User: The target is a Microvirga protein, the antitoxin Xre/MbcA/ParS-like toxin-binding domain-containing protein.

Target sequence: MPLNGSDREFTPYTAEKVDPLVDQAITHLERQIEQLRSLKGATPEIAMVIGKAHEIFGDLGALWLVRQNQVLQARPLDLIAQGKTDQVLQLLGQIEYGVYV

Starting nanobody, numbered sequentially: QVQLQESGGGLVQAGDSLRLSCTTSGSLTGIIWTGWFRQAPGEEREFGASILGGGSIRYADSVKGRFTISRDNAKNTVYLQMNSLKAEDTAVYYCAALEMVNPRTFQLKLYWGQGTQVTVSS

A model of the two together, with the target as the first chain:
């Protein structure tokens, strides 16, 4: 494969061009923060799951509830709202006791 | 990548004590828990004990009260103190660690040591 590195043009990035990219990242993070804030004032059922997730994942535990989970094919929080808390707790137990891989 | 090295297995008599060690190395920042499993001849591998990153400890009912798990963070080592050993404790003991390899997706990976034999004679 030939290398042609003697003349390279780089399109200069300006604040005008990159500020929208920074805004997109900020908006994404703000959505995650709002999802987490919705967990505050949790029902006893959700609080129990938050506590268990915190024991397992540490500081990332609350975030686990609001993220799409590949095993559950849903966000854990949405399954709880559907009355399927037992499935969420079963997965956490599998992770905690090493039967999940 | 996480590597686990067990040590401390051997042949003991019923009633004796034994301490197993598991030293972890490699990428340690994502470890959720470290713990011990055991496998007796002809049986499935079963959970024994674990210590989570926050310090919470779990035991199987079969070992509760007789086994104690502890951790020395300075040495990256998890210990299993096994007291009042019985013939039924005879097994290969495996150190295991669960790593969150991708915190954005909560992708997990379970690592195993090579195992150390514990034999308890009556």
């Amino acid at each position: 494969m030939p290398l042609n590195g003697s003349d390279r043009e780089f399109t200069p990035y300006t604040a005008e061009k990159v500020d929208p990219l920074v805004d997109q990242a900020i908006t994404h993070l703000e959505r995650q923060i709002e999802q987490l804030r919705s967990l505050k004032g949790a029902t006893p059922e959700i609080a129990m799951v938050i506590g268990k997730a915190h024991e397992i994942f540490g500081d990332l535990g609350a975030l686990w509830l609001v993220r799409q989970n590949q095993v559950l094919q849903a966000r854990p929080l949405d399954l709880i709202a559907q009355g399927k808390t037992d499935q969420v707790l079963q997965l956490l137990g599998q992770i905690e006791y090493g039967v999940y891989v | 990548q996480v590597q686990l090295q067990e040590s401390g297995g051997g042949l003991v008599q019923a009633g004796d004590s034994l301490r197993l060690s598991c030293t972890t190395s490699g990428s340690l920042t994502g470890i959720i828990w470290t713990g011990w499993f055991r496998q007796a001849p002809g049986e499935e591998r079963e959970f024994g004990a674990s210590i989570l990153g926050g310090g919470s400890i779990r035991y199987a009912d079969s070992v509760k009260g007789r086994f104690t798990i502890s951790r020395d963070n300075a040495k990256n080592t998890v210990y299993l103190q096994m007291n009042s050993l019985k013939a039924e404790d005879t097994a290969v003991y495996y150190c295991a660690a669960l790593e969150m390899v991708n915190p954005r997706t909560f992708q997990l990976k379970l690592y195993w040591g090579q195992g150390t034999q514990v034999t308890v004679s009556s």

Reply: Every structure and every change in binding here is a prediction, not a measurement.

User: What do S50L and R58Y in CDR2 do, together with M100F in CDR3?

Reply: The variant ranks far lower, so the starting design remains the running best. No reliable complex is predicted. Tyrosine cannot replace the salt bridges from binder Arg58 to target Glu55 and Glu96, and the other substitutions add bulk near target Glu96 and Leu60. Any of these could contribute.

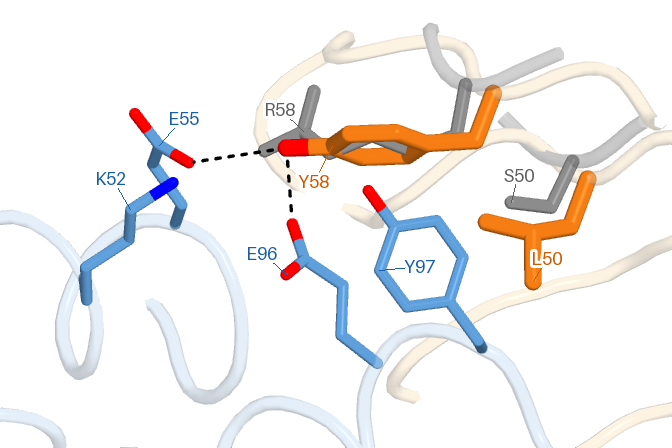
R58Y and S50L near target Lys52, Glu55, Glu96 and Tyr97, with old side chains gray, new ones orange and target residues blue. In every panel, a dashed line is a polar contact in that particular model; the discussion ignores those that don't recur across predictions.

User: How about W33T in CDR1 with R104E in CDR3?

Reply: Predicted affinity rises, and both carry forward. Binder Glu104 keeps the backbone hydrogen bond to target Arg67 and adds a salt bridge, replacing like charges with opposite ones. Binder Thr33 gives up tryptophan's hydrogen bonds to the backbone of target Ile95 and Glu96, but CDR2 gains backbone bonds to target Glu55 and Ile56. Removing the large ring may let that loop approach.

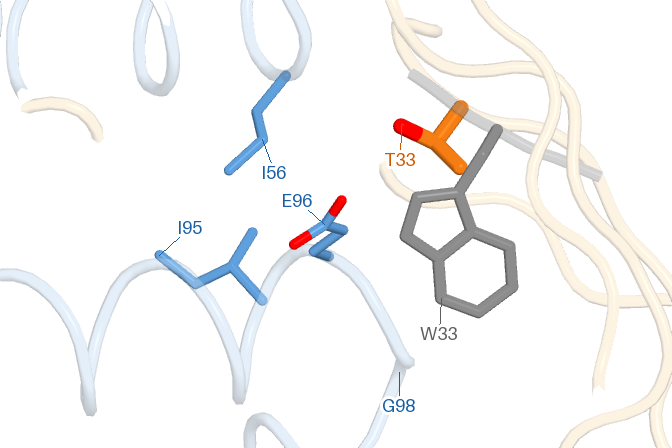
W33T with target Ile56, Ile95, Glu96 and Gly98.

User: And R58K in CDR2, with M100L and L110Q in CDR3?

Reply: This variant ranks higher and becomes the running best. Binder Gln110 hydrogen-bonds to the backbone of target Gly98, which a leucine side chain cannot do. Binder Lys58 retains both salt bridges, while Leu100 makes less contact with target Phe57 and Leu60 than methionine. The new bond plausibly helps, though it is not tested alone.

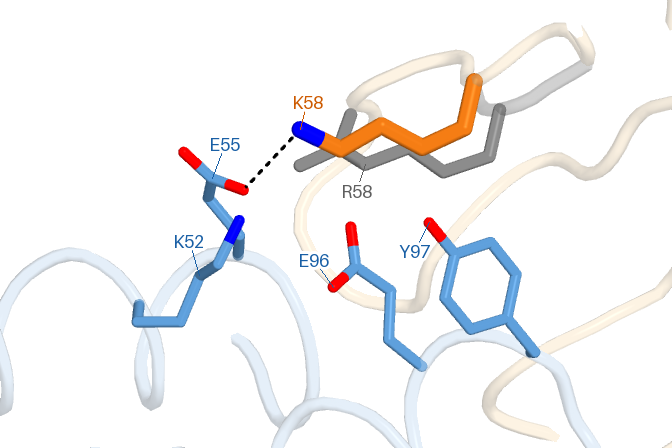
R58K with target Lys52, Glu55, Glu96 and Tyr97.

User: What happens with I32L, G53A, P103A and Q107P, spread over all three CDRs?

Reply: They are predicted to strengthen binding, and all are kept. Binder Leu32 reaches target Ile95 as well as Phe57, Ala103 rests against target Leu60, and Pro107 meets target Gln70. Binder Thr33 and Ser50 gain hydrogen bonds to the backbone of target Ile95 and Glu96, respectively. These gains apparently outweigh CDR2's lost bonds to target Glu55 and Ile56.

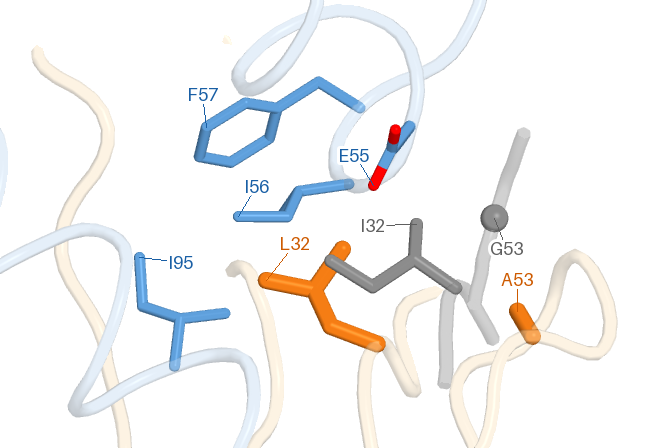
I32L and G53A with target Glu55, Ile56, Phe57 and Ile95.

User: What about G54R alone, in CDR2?

Reply: It is expected to enhance affinity and joins the running best. Where glycine makes no stable contact, binder Arg54 hydrogen-bonds to both the side chain and backbone of target His54 and lies against target Gly58. Its length and hydrogen-bond donors probably extend the interface.

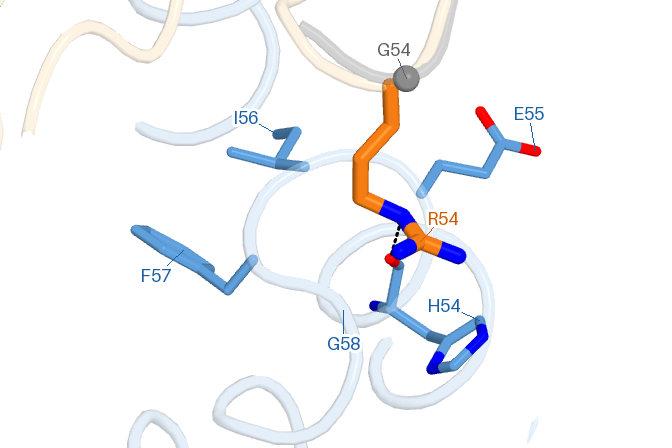
G54R with target His54, Glu55, Ile56, Phe57 and Gly58.

User: How does a variant with K58R, E104D and F106Y fare?

Reply: It ranks lower than the running best. Binder Arg58 recovers salt bridges to target Glu55 and Glu96, but the shorter Asp104 loses the one to target Arg67. In CDR3, Tyr106 keeps phenylalanine's contacts with target Phe57, Trp64 and Arg67 while losing Leu60 and Leu63. A hydroxyl may suit this hydrophobic patch poorly.

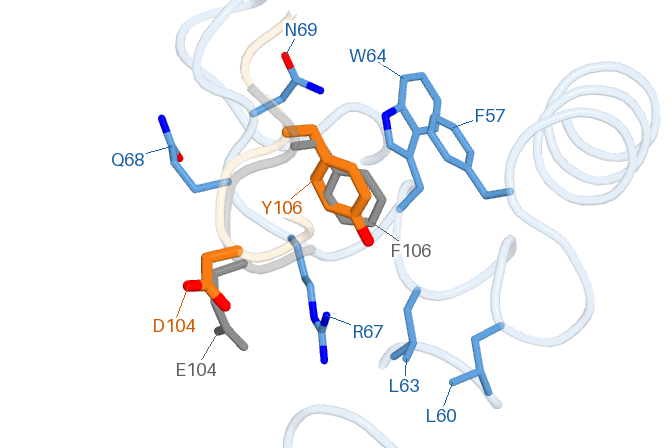
F106Y and E104D with target Phe57, Leu60, Leu63, Trp64 and Arg67.

User: And T33A, E104D, P107A and Q110M?

Reply: Predicted affinity falls sharply. Binder Ala33 and Met110 cannot make the side-chain hydrogen bonds that Thr33 and Gln110 offer the backbone of target Ile95, Gly98 and Tyr100. Binder Ala107 also loses contact with target Gln70. Asp104 does reach target Arg67 here, so the losses elsewhere are likelier causes.

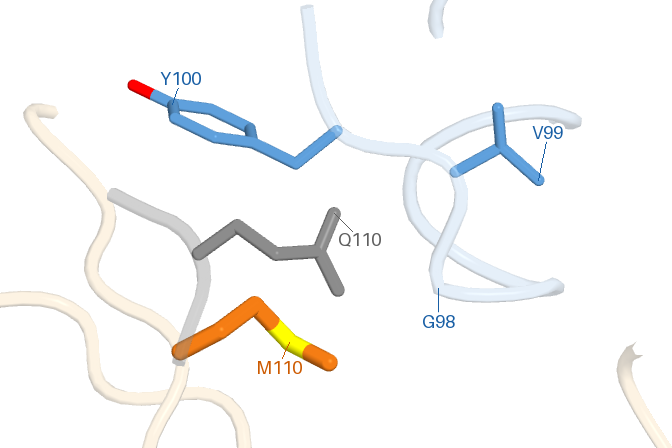
Q110M with target Gly98, Val99 and Tyr100.

User: What comes of S50L, R54G, A103L and F106I?

Reply: The variant is expected to be a much weaker binder, and its placement on the target is uncertain. It removes the binder side chains that hydrogen-bond to target Glu96 and His54, and the aromatic ring beside target Phe57 and Trp64. Binder Leu103 might also crowd target Leu60. Their separate effects are unknown.

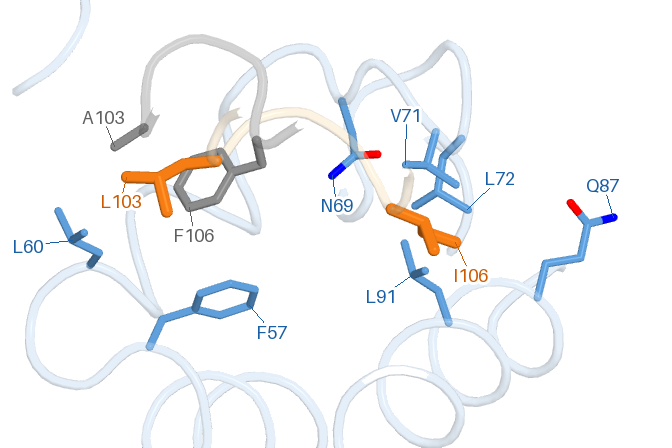
F106I and A103L overlaid on the earlier design's pose, with target Phe57, Leu60, Asn69, Val71 and Leu91.

User: What if CDR2 takes S50R and K58L?

Reply: The pair is predicted to weaken binding. Binder Arg50 keeps serine's hydrogen bond to the backbone of target Glu96 and adds a salt bridge, while Leu58 contacts target Tyr97 as lysine does. However, binder Leu32 loses target Ile56 and Ile95, and binder Leu52 loses Ile56. Accommodating arginine may disturb this hydrophobic packing.

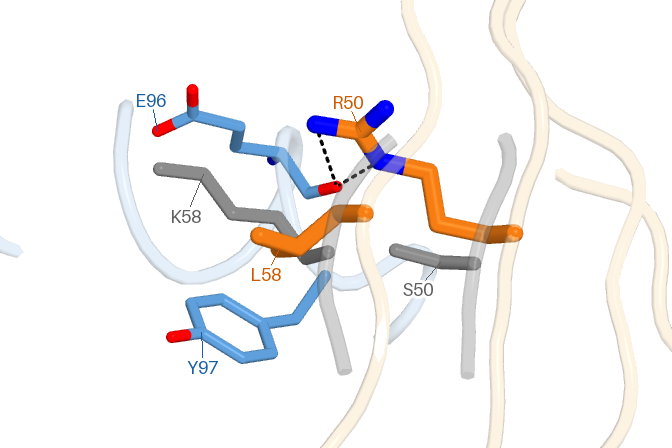
S50R and K58L with target Glu96 and Tyr97.

User: How about S50K, F106L, P107L and Q110D?

Reply: This combination ranks far lower and yields no dependable binding geometry. Binder Leu106 lacks the ring that spans the target's hydrophobic patch, and Asp110 cannot donate hydrogen bonds to the target backbone as glutamine does. Lys50 and Leu107 also alter residues touching target Glu96 and Gln70, so no single cause stands out.

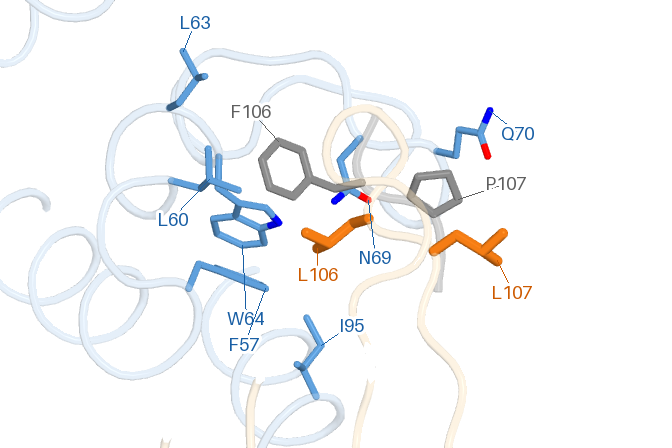
F106L and P107L with target Phe57, Leu60, Leu63, Trp64 and Gln70.

User: And L100F with T105V, both in CDR3?

Reply: They are expected to reduce affinity greatly, with no trustworthy complex modelled. In the running best, binder Leu100 sits against target Phe57, where a ring may be too bulky. Binder Thr105 bonds to target Gln70 through its backbone, which valine retains, though the lost hydroxyl could matter to the loop.

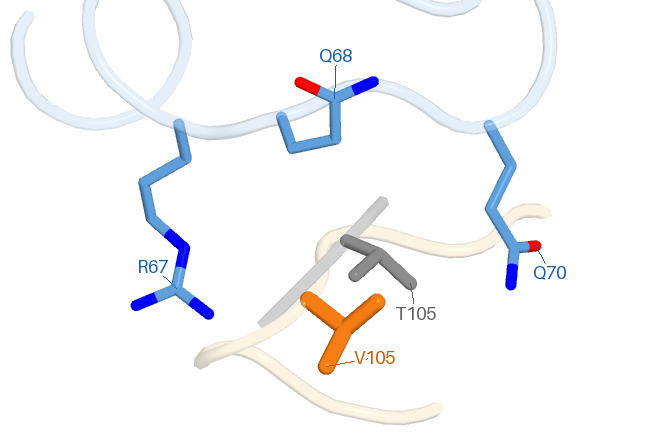
T105V with target Arg67, Gln68 and Gln70.

User: What about L52H in CDR2 alongside F106Y?

Reply: Predicted affinity falls steeply, and the binding mode is unresolved. Binder Leu52 lies against target Ile56 and Glu96, where a polar histidine may fit poorly. The earlier variant with binder Tyr106 still forms a modelled complex, which casts suspicion on His52 without isolating it.

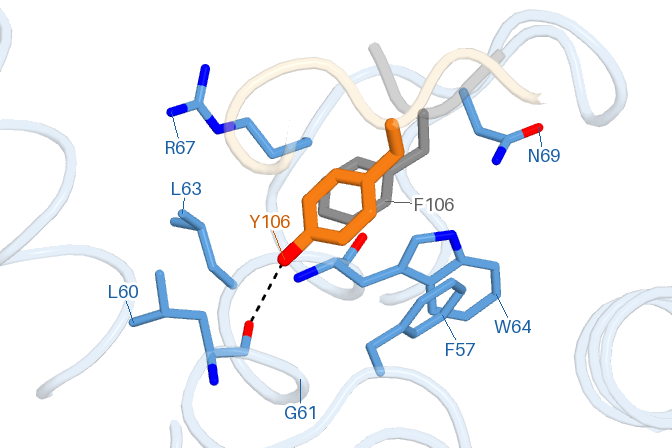
F106Y with target Phe57, Leu60, Leu63, Trp64 and Arg67.

User: What does A96Q do at the base of CDR3?

Reply: It ranks lower. Binder Ala96 only grazes target Gly98, whereas glutamine hydrogen-bonds to its backbone. Meanwhile, binder Thr33 loses its bond to target Ile95, and binder Leu32 loses contact with target Ile56 and Ile95. The longer side chain seems to gain its bond at CDR1's expense.

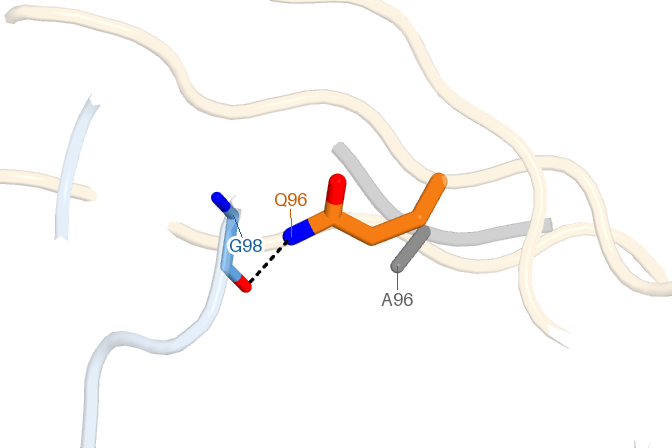
A96Q with target Gly98.

User: And K58Y, L98R and L100F together?

Reply: They are predicted to weaken binding substantially, and no convincing complex emerges. Binder Leu98 in CDR3 nestles among target Ile95, Gly98 and Tyr100, a largely nonpolar setting that probably disfavors arginine. Binder Tyr58 and Phe100 also recur from earlier low-ranking variants, so responsibility is unclear.

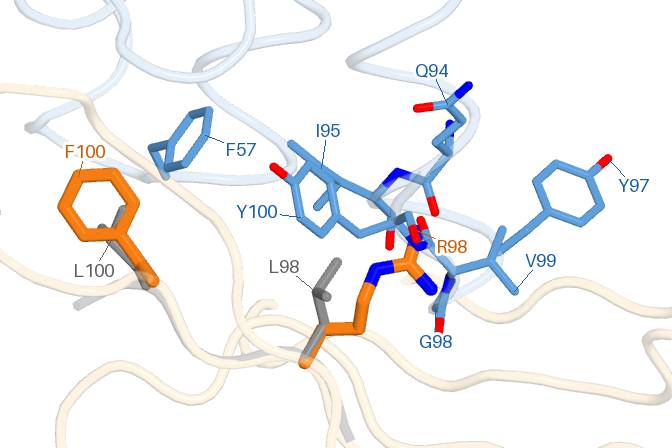
L98R and L100F overlaid on the earlier design's pose, with target Phe57, Ile95, Gly98 and Tyr100.

User: How does T105I fare alone?

Reply: It ranks far below the running best. Binder Ile105 keeps the backbone hydrogen bond to target Gln70 and adds packing against target Gln68 and Gln70, so the contacts do not explain the drop. Both isoleucine and valine lack threonine's hydroxyl, which might support the loop or suit these polar neighbors.

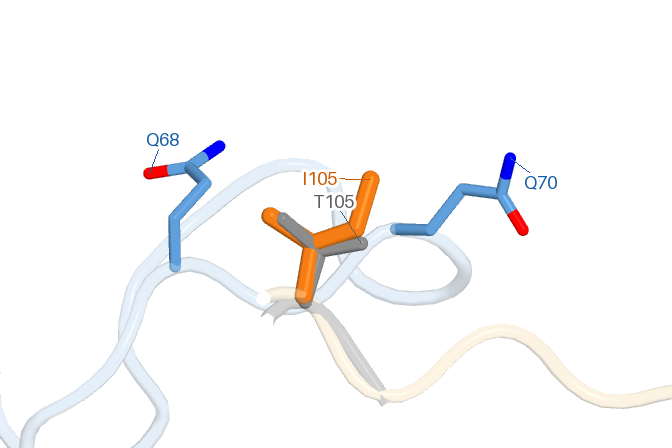
T105I with target Gln68 and Gln70.

User: And L32N, in CDR1?

Reply: Expect a far weaker binder by prediction, with no reliable docking arrangement. Binder Leu32 fits among target Ile56, Phe57 and Ile95. Asparagine is similar in size but polar, which suggests that this spot needs hydrophobic character.

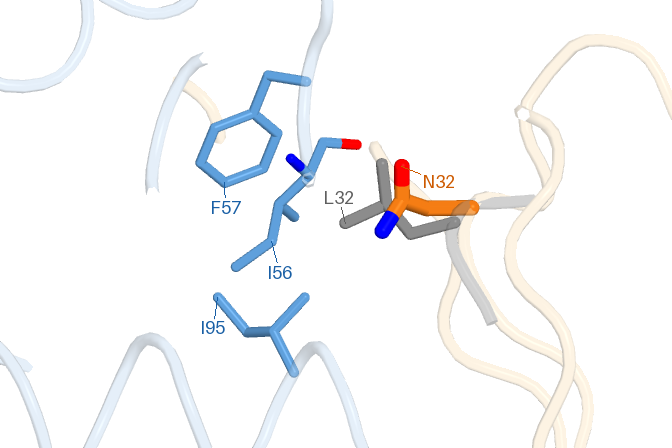
L32N with target Ile56, Phe57 and Ile95.

User: Which design is best overall, and what does this target want from a binder?

Reply: The best is the variant completed by G54R, which also carries I32L, W33T, G53A, R58K, M100L, P103A, R104E, Q107P and L110Q. It ranks far higher than the start, and its interface is predicted with confidence.

Its sequence is: QVQLQESGGGLVQAGDSLRLSCTTSGSLTGILTTGWFRQAPGEEREFGASILARGSIKYADSVKGRFTISRDNAKNTVYLQMNSLKAEDTAVYYCAALELVNAETFPLKQYWGQGTQVTVSS

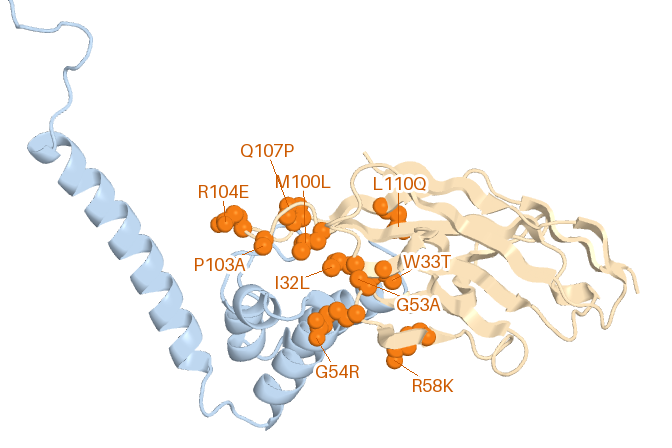
The whole final complex, with the target pale blue, the binder pale orange and side chains that differ from the start as orange spheres.

The predictions favor a hydrophobic center. Binder Leu32, Leu52, Leu98, Leu100 and Leu108 together cover target Ile56, Phe57, Ile95 and Tyr100, while Phe106 spans target Phe57, Leu60, Leu63 and Trp64. Framework Phe37 and Phe47 meet target Val99 and Tyr97.

Around that center, they favor polar side chains of suitable reach. Binder Thr33, Ser50 and Gln110 hydrogen-bond to the target backbone between Ile95 and Tyr100, binder Arg54 engages target His54, and binder Glu104 pairs with target Arg67.

Single substitutions argue against asparagine at binder position 32, glutamine at 96 and isoleucine at 105. Combined substitutions argue, less firmly, against enlarging binder Ser50, placing phenylalanine at 100 or replacing Phe106. An added hydrogen bond or salt bridge is not favored when it comes with lost packing on target Ile56 and Ile95.